Side-chain substitutions in a minibinder against prephenate dehydratase

A lone phenylalanine marked the site on the target, set on a helix beside leucines, with acidic residues and an arginine on nearby strands. The target was the prephenate dehydratase domain of the bifunctional chorismate mutase/prephenate dehydratase from Pseudomonas aeruginosa, and the design was a minibinder of 63 residues.

Target sequence: VAYLGPEGTFTQAAALKHFGNAVISTPMAAIDEVFREVAAGAVNFGVVPVENSTEGAVNHTLDSFLEHDMVICGEVELRIHHHLLVGETTKTDNITRIYSHAQSLAQCRKWLDSHYPSVERVAVSSNADAAKRVKSEWNSAAIAGDMAASLYDLSKLHEKIEDRPDNSTRFLIIGN

Starting binder sequence: DWRTAGLKFGSRVYFRLIENDVANDYLGSFEEFLPDDKARVFADHDAVNKSVIVPKSYIVFFR

Predicted structure:
Amino acid sequence: VAYLGPEGTFTQAAALKHFGNAVISTPMAAIDEVFREVAAGAVNFGVVPVENSTEGAVNHTLDSFLEHDMVICGEVELRIHHHLLVGETTKTDNITRIYSHAQSLAQCRKWLDSHYPSVERVAVSSNADAAKRVKSEWNSAAIAGDMAASLYDLSKLHEKIEDRPDNSTRFLIIGN
Amino acid sequence: DWRTAGLKFGSRVYFRLIENDVANDYLGSFEEFLPDDKARVFADHDAVNKSVIVPKSYIVFFR
């Protein structure tokens, strides 16, 4: 199964939820790459994001359907929870920077303003990349989900810090 | 047309809605084809939660 990567993202969590934890899943750099891998028969299925119930943001997955002869085989909905993650050796009273994807930082803005008003917020390419960076830094935290916490063996210093509790995302399963 | 083949009332669809020059893609249910290459679909997203009319070219059906 191909999915929009990197590893540790909610799209990977959707793939595991639909196909089970034993599925062999391969991260792709772009949605169109997922479509190409399925179309070529390199994988049987793809998993791509299509809606976000709280942000209105659109990944333009429909454009790939206009260019590829794919069918929708199913859908998955995930409730999105963000956590503030730290490494085992992190000095939690000396956090000087918080990493996450720009959208995740925006979803947690009010919480961050209240709890960490003067800590630098650094946008990175993905929540999974943020989690990876924190693994090797003693003074940083990341905002990411359960998959990233498990992947990088991070602790949840604060759980469910998203400003809106009904944050969810829907994903499509694509095939030939 | 592979994108609309096999649609019937209640078929699950993925479609684009353009309002005030803003495009948003939604999941929903097909209702009926209309004149001028359009269709009426129900968008079940909370921000819409109603039937809308969209061009057939922006509809993808589930298998």
């Amino acid at each position: 199964v191909a999915y929009l990567g990197p590893e540790g993202t909610f799209t990977q969590a959707a793939a595991l939820k639909h196909f089970g934890n034993a599925v062999i899943s391969t991260p792709m750099a772009a949605i169109d790459e997922v479509f190409r891998e399925v179309a070529a028969g390199a994988v049987n299925f793809g998993v791509v994001p299509v809606e976000n119930s709280t942000e209105g943001a659109v990944n333009h997955t429909l454009d790939s359907f206009l260019e590829h002869d794919m069918v929708i085989c199913g859908e998955v909905e995930l409730r999105i929870h963000h956590h503030l993650l730290v490494g085992e050796t992190t000095k939690t009273d000396n956090i000087t920077r918080i990493y996450s994807h720009a959208q995740s930082l925006a979803q947690c803005r009010k919480w961050l303003d209240s709890h960490y008003p003067s800590v630098e917020r650094v946008a990175v390419s993905s929540n999974a990349d943020a989690a990876k960076r924190v693994k090797s830094e003693w003074n940083s935290a990341a905002i990411a989900g359960d998959m990233a916490a498990s992947l990088y063996d991070l602790s949840k210093l604060h759980e469910k810090i998203e400003d809106r509790p009904d944050n969810s995302t829907r994903f499509l399963i694509i095939g030939n | 047309d592979w994108r609309t083949a096999g649609l019937k009332f209640g078929s699950r669809v993925y479609f684009r809605l353009i309002e005030n020059d803003v495009a948003n893609d939604y999941l929903g249910s097909f209702e009926e084809f209309l004149p001028d290459d359009k269709a009426r679909v129900f968008a079940d997203h909370d921000a819409v939660n109603k039937s809308v009319i969209v061009p057939k070219s922006y509809i993808v059906f589930f298998r």

Binding was never measured, and every structure and outcome here came from a predictive model. Each trial altered the best design so far, called the template, and was judged against it.

Trial 1 made R12N in the binder's first strand, and the modelled interface deteriorated. Arg12 had formed a salt bridge with the target's Glu75, despite lying near the target's like-charged Arg170. The variant could not be placed reliably, but a short, neutral asparagine presumably could not replace that charge pair.

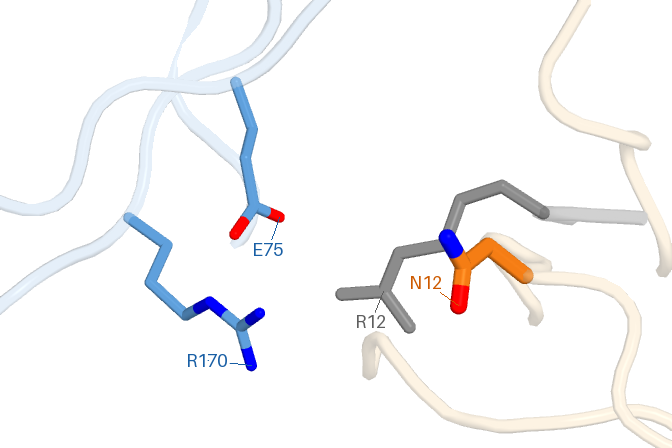
R12N is shown with the old side chain in gray, the new one in orange, and the target's Glu75 and Arg170 in blue. Dashes in these pictures mark polar contacts in a single prediction; a bond that most other predictions lack is treated as absent in the text.

In trial 2, R16M on the same strand was predicted to diminish binding. Arginine had rested against the target's Leu62 and paired with its Asp63. Methionine kept only the leucine contact, so the missing salt bridge was a likely cost, although contacts also shifted elsewhere.

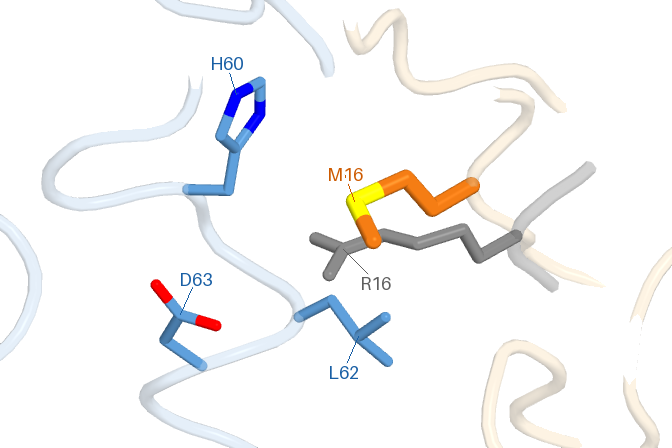
R16M is shown with the target's His60, Leu62 and Asp63.

Trial 3 combined two loop substitutions, H45P and R63Q, and underperformed badly in silico. His45 had lain against the target's Glu51 and Ser53, while Arg63 had touched its Val71 and shared a backbone hydrogen bond with its Ile72. Proline may have distorted its loop, but with no dependable structure, the damage could not be assigned to either change.

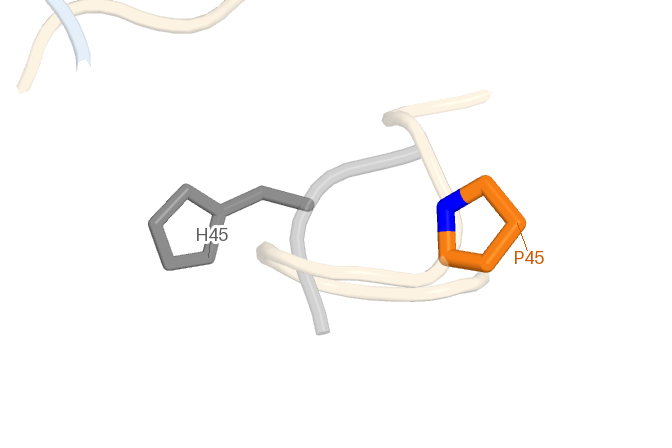
H45P is shown with the old binder laid onto the new pose and no target residue near enough to draw.

Trial 4 tested H45Q alone, which was inferior by the score. Glutamine left the target's Glu51 and Ser53 for its Arg170, and the binder's Leu27 lost a backbone hydrogen bond to that same glutamate. The flat histidine ring seemed to fit this polar patch better than a flexible amide.

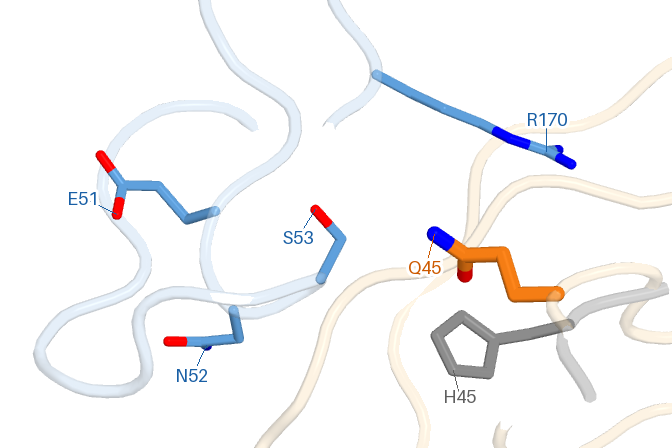
H45Q appears beside the target's Glu51, Asn52, Ser53 and Arg170.

With Y14Q and D25Y, in the first and second strands, the binder of trial 5 was predicted to bind far more weakly. Tyr14 had nestled among the target's Val50, Thr61, Leu62, Phe65 and Leu172 and hydrogen-bonded to the backbone of Leu62, a residue that the binder's Asp25 also touched. No trustworthy arrangement emerged. A polar glutamine probably suited that greasy surface poorly, though the bulky new tyrosine could also have been responsible.

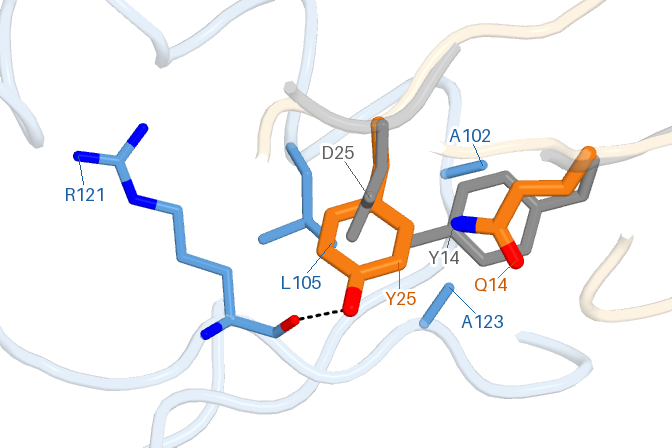
Y14Q and D25Y are shown with the old binder laid onto the new pose, alongside the target's Ala102, Leu105, Arg121 and Ala123.

Trial 6, F15I in the first strand, left predicted binding about the same. Both side chains only grazed the target's Leu62. Neighbours in a strand point in opposite directions, so this position plausibly faced away from the surface that the binder's Tyr14 engaged.

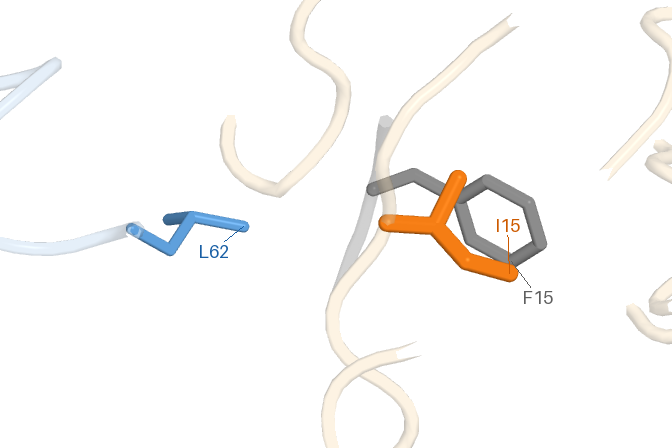
F15I is drawn with the target's Leu62.

Trial 7 put W2F in the binder's opening loop and made no real difference in silico. Neither aromatic ring held a lasting contact with the target, so there was apparently little to lose. The starting design remained the template.

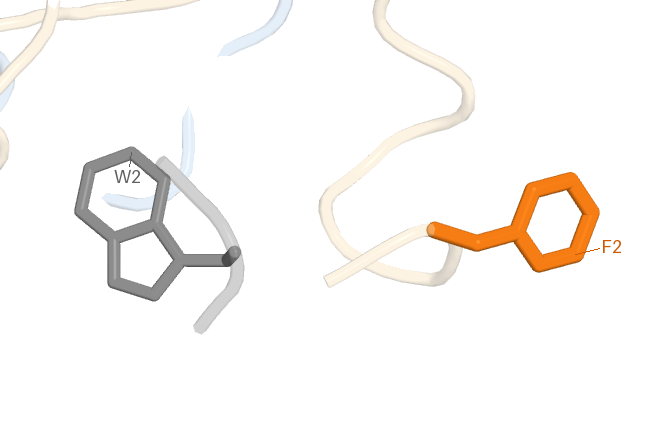
W2F is shown with the old binder superimposed on the new pose and no target residue within drawing range.

In trial 8, L27I in the second strand improved the modelled interface slightly. Leucine had lain against the target's Val50, Glu75 and Arg170. Isoleucine kept these contacts and also reached the target's Leu172, although the backbone hydrogen bond to its Glu51 dropped out. Branching nearer the backbone may have filled the space a little better. This variant became the template.

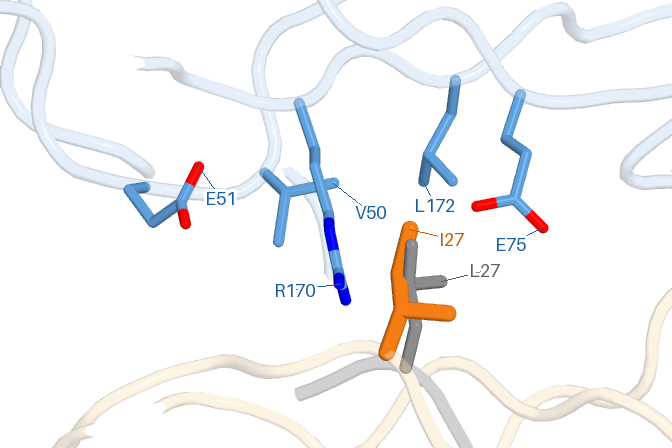
L27I is shown among the target's Val50, Glu51, Glu75, Arg170 and Leu172.

Trial 9 paired Y14I with F61L in the fifth strand and came out level by the score. Isoleucine retained the target's Leu62, Phe65, Ile72 and Leu172, but gave up its Val50 and Thr61 along with the tyrosine's hydrogen bond. Phe61 had merely brushed the target's Ile72, and leucine found no regular partner. A smaller hydrophobic residue thus seemed tolerable at binder position 14, at least in this pairing. Neither substitution was kept.

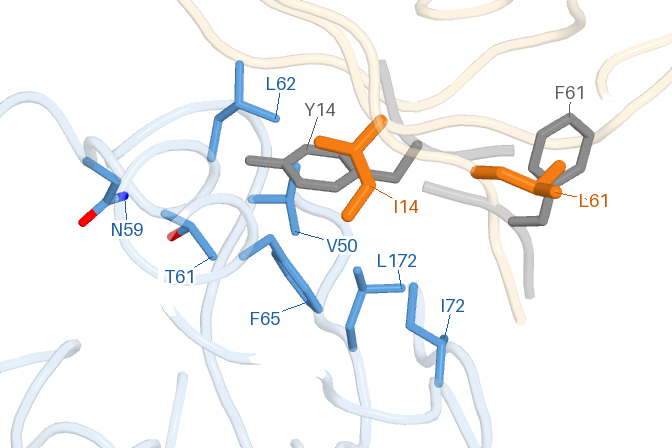
Y14I and F61L appear with target residues including Val50, Thr61, Leu62, Phe65, Ile72 and Leu172.

Trial 10 made D25L in the second strand, and the modelled interface deteriorated sharply. In this template Asp25 only skimmed the target's Val50, Glu51, Asn59 and Leu62, and the variant's placement was uncertain, so the contacts did not explain so large a loss. Taken with the earlier pair containing D25Y, it suggested a need for a small polar residue here.

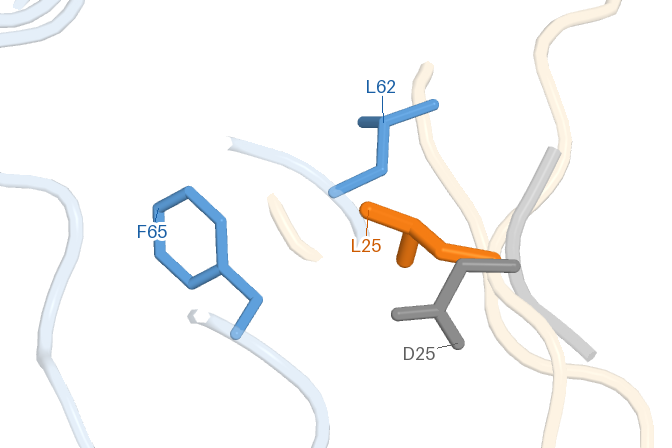
D25L is shown near the target's Leu62 and Phe65, with the old binder laid onto the new pose.

Trial 11 introduced R12K and was predicted to bind about as tightly as the template. Lysine preserved the salt bridge to the target's Glu75 and avoided the close approach to its Arg170, while the binder's Ile27 lost touch with the target's Leu172. These small effects may have cancelled, and arginine stayed.

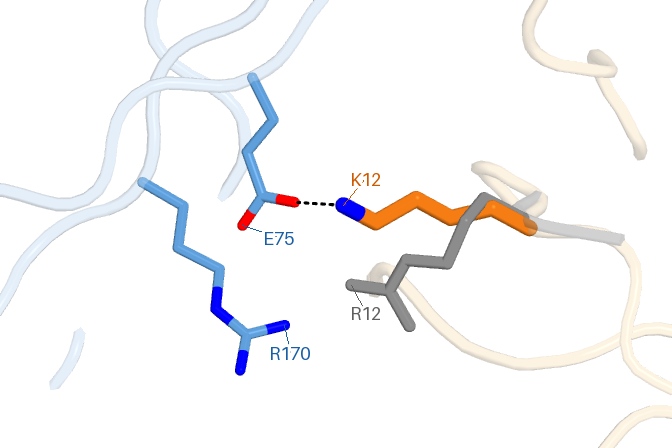
R12K is drawn with the target's Glu75 and Arg170.

In trial 12, Y14V and R16H together were predicted to diminish binding greatly. Tyr14 had covered the target's hydrophobic patch, and Arg16 had bridged to its Asp63. The model gave no reliable complex. Valine offers much less surface than tyrosine, and histidine is shorter than arginine and mostly uncharged, so either or both could have contributed.

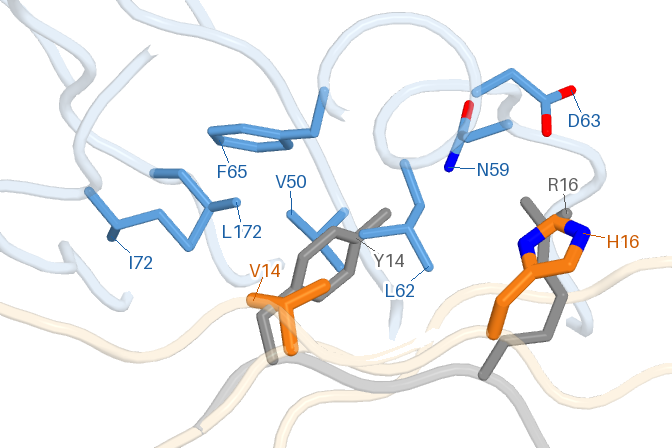
Y14V and R16H appear with target residues including Val50, Leu62, Asp63, Phe65, Ile72 and Leu172.

Trial 13 joined Y14F to the loop substitution D46P and outperformed the template in silico. Phenylalanine lost the hydrogen bond to the target's Leu62 backbone but kept all of the tyrosine's packing. Asp46 had sat near the target's like-charged Asp166, whereas proline removed that repulsion and leaned on the target's Ser53. Elsewhere, the binder's Asp25 gained hydrogen bonds to the target's backbone at Thr61 and Leu62, and the backbone of the binder's Ala23 bonded to the target's His60. Shedding a buried hydroxyl or relieving the loop's charge conflict might each have helped, but neither was tested alone. Both substitutions were carried forward.

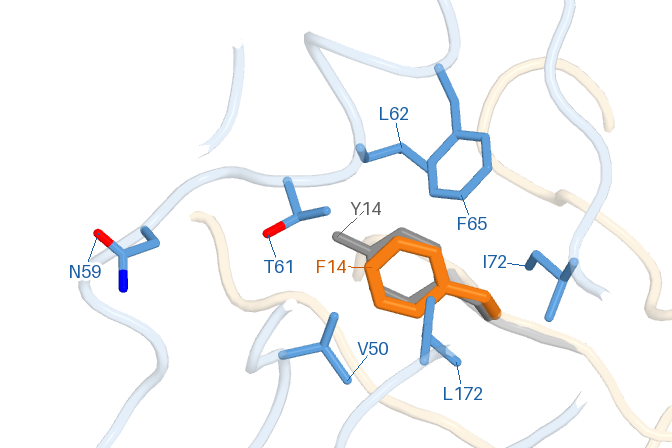
Y14F is shown among the target's Val50, Asn59, Thr61, Leu62, Phe65, Ile72 and Leu172.

Trial 14 applied R12K to this new template, and the variant was predicted to bind more weakly. Lysine again paired with the target's Glu75, but the hydrogen bonds newly made by the binder's Ala23 and Asp25 disappeared. A substitution that had been harmless now carried a cost, perhaps because arginine helped hold the alignment those bonds required.

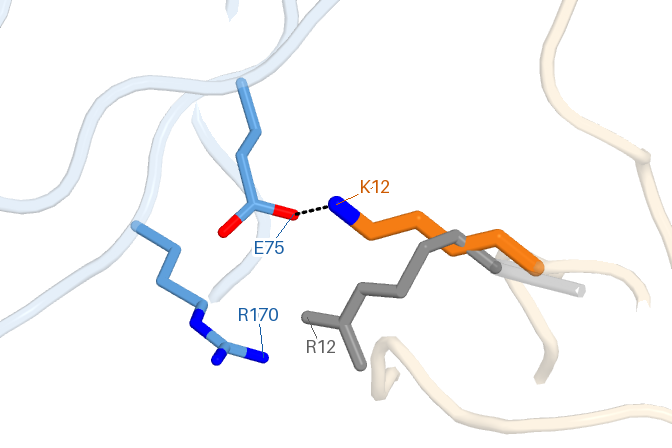
R12K appears beside the target's Glu75 and Arg170.

Trial 15 placed D44Q in a binder loop, and the result was inferior by the score. Asp44 had formed a salt bridge with the target's Arg170 while lying close to its Glu51. Glutamine made no persistent contact, and the hydrogen bonds from the binder's Ala23 and Asp25 were again lost. The attraction to the arginine apparently outweighed any repulsion from the glutamate.

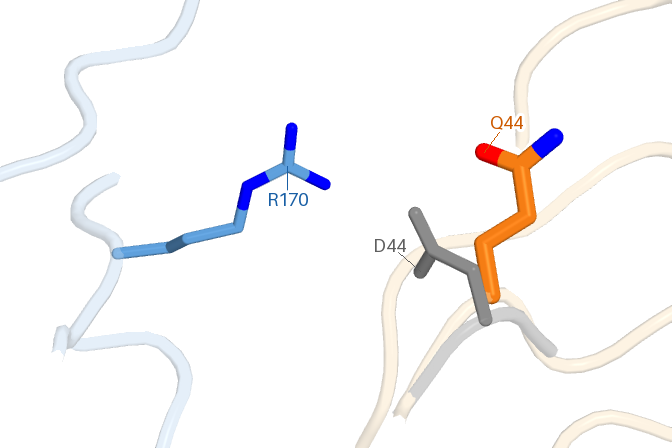
D44Q is drawn with the target's Arg170.

In trial 16, F61K in the fifth strand was predicted to boost binding. Lysine, like phenylalanine, hardly reached the target's Ile72, so the local contacts offered no explanation. The gain in contacts lay elsewhere, in a hydrogen bond from the binder's Arg3 to the backbone of the target's Phe65. A charged side chain may have suited a position at the interface's margin better than phenylalanine or leucine. This variant became the template.

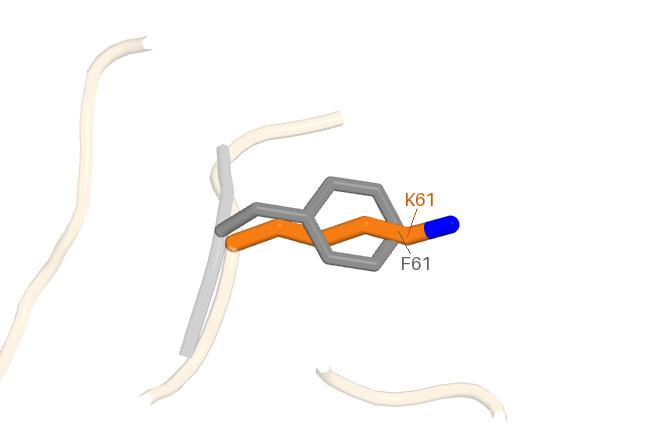
F61K is shown with no target residue close enough to draw.

Trial 17 made P46H, and the modelled interface was essentially as good as before. Histidine gave up proline's contact with the target's Ser53 and only just reached its Arg164. That tolerance hinted that proline's rigid ring was not essential in this loop, though the template kept it.

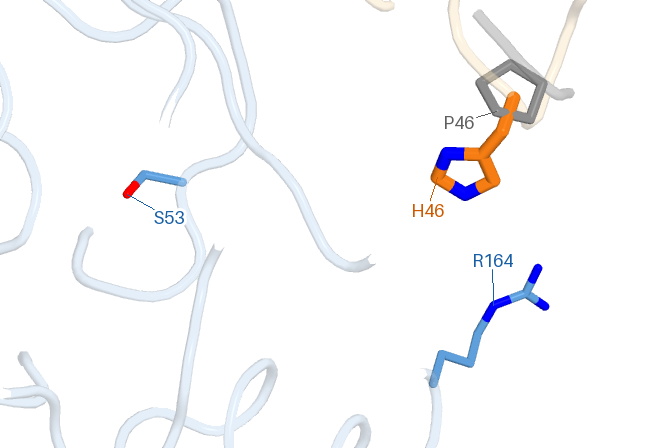
P46H appears with the target's Ser53 and Arg164.

Trial 18, N24A in the second strand, performed on a par with the template in silico. Asparagine had hydrogen-bonded to the backbone of the target's Ala57, which alanine scarcely touched. The bond seemed dispensable, perhaps because water could replace it. The substitution was not retained.

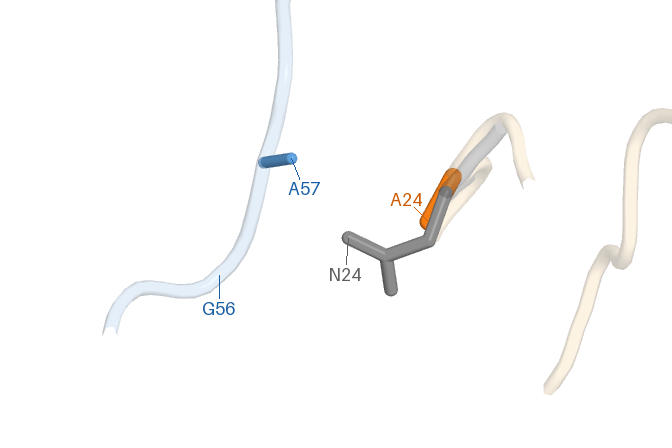
N24A is drawn beside the target's Gly56 and Ala57.

Trial 19 introduced W2P in the opening loop, with no appreciable change in predicted binding. Trp2 had by now settled against the target's Asp69, while proline held no stable contact. The binder's Arg3 lost its salt bridge to that aspartate and its hydrogen bond to the target's Phe65, and came to lie against the target's Leu66. This end of the binder appeared able to rearrange at little cost, and the template stood.

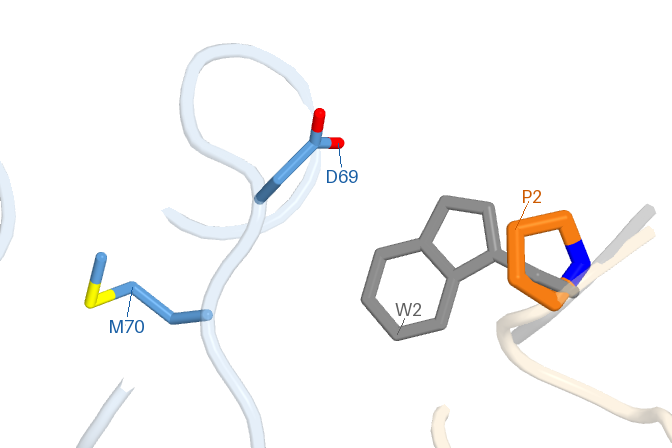
W2P is shown with the target's Asp69 and Met70.

The best design overall came from trial 16 and carried Y14F, L27I, D46P and F61K. It was far superior to the starting design by the score, and its interface was predicted with confidence.

Final binder sequence: DWRTAGLKFGSRVFFRLIENDVANDYIGSFEEFLPDDKARVFADHPAVNKSVIVPKSYIVKFR

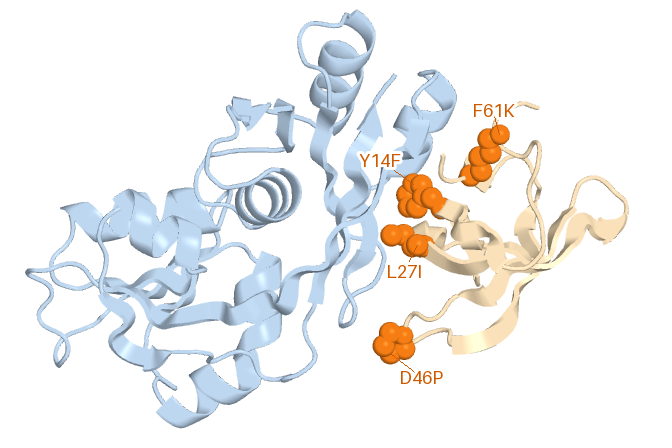
The whole final complex is shown with the target in pale blue, the binder in pale orange, and the side chains that differ from the start as orange spheres.

Taken together, the predictions favored a hydrophobic centre bordered by matched charges. Binder position 14 called for a sizeable nonpolar side chain against the target's Val50, Leu62, Phe65, Ile72 and Leu172, with phenylalanine in the best design, and isoleucine was slightly preferred to leucine at position 27. The binder's Val60 and Phe62 extended this packing and its Arg63 bonded to the target's Ile72 backbone, though none of these was tested alone.

Around that centre, the predictions favored arginines at binder positions 12 and 16, facing the target's Glu75 and Asp63, and aspartate at 44, facing its Arg170. They also favored aspartate at 25 against the target's helix backbone, histidine at 45 against its Glu51 and Ser53, and lysine at the peripheral position 61. An uncharged residue seemed suitable at binder position 46, while positions 2, 15 and 24 tolerated the changes tried. The changes to avoid, by these predictions, were neutralizing the salt bridges at 12, 16 and 44, replacing His45, putting a large hydrophobic residue at 25 and, on the weaker evidence of paired substitutions, making position 14 small or polar.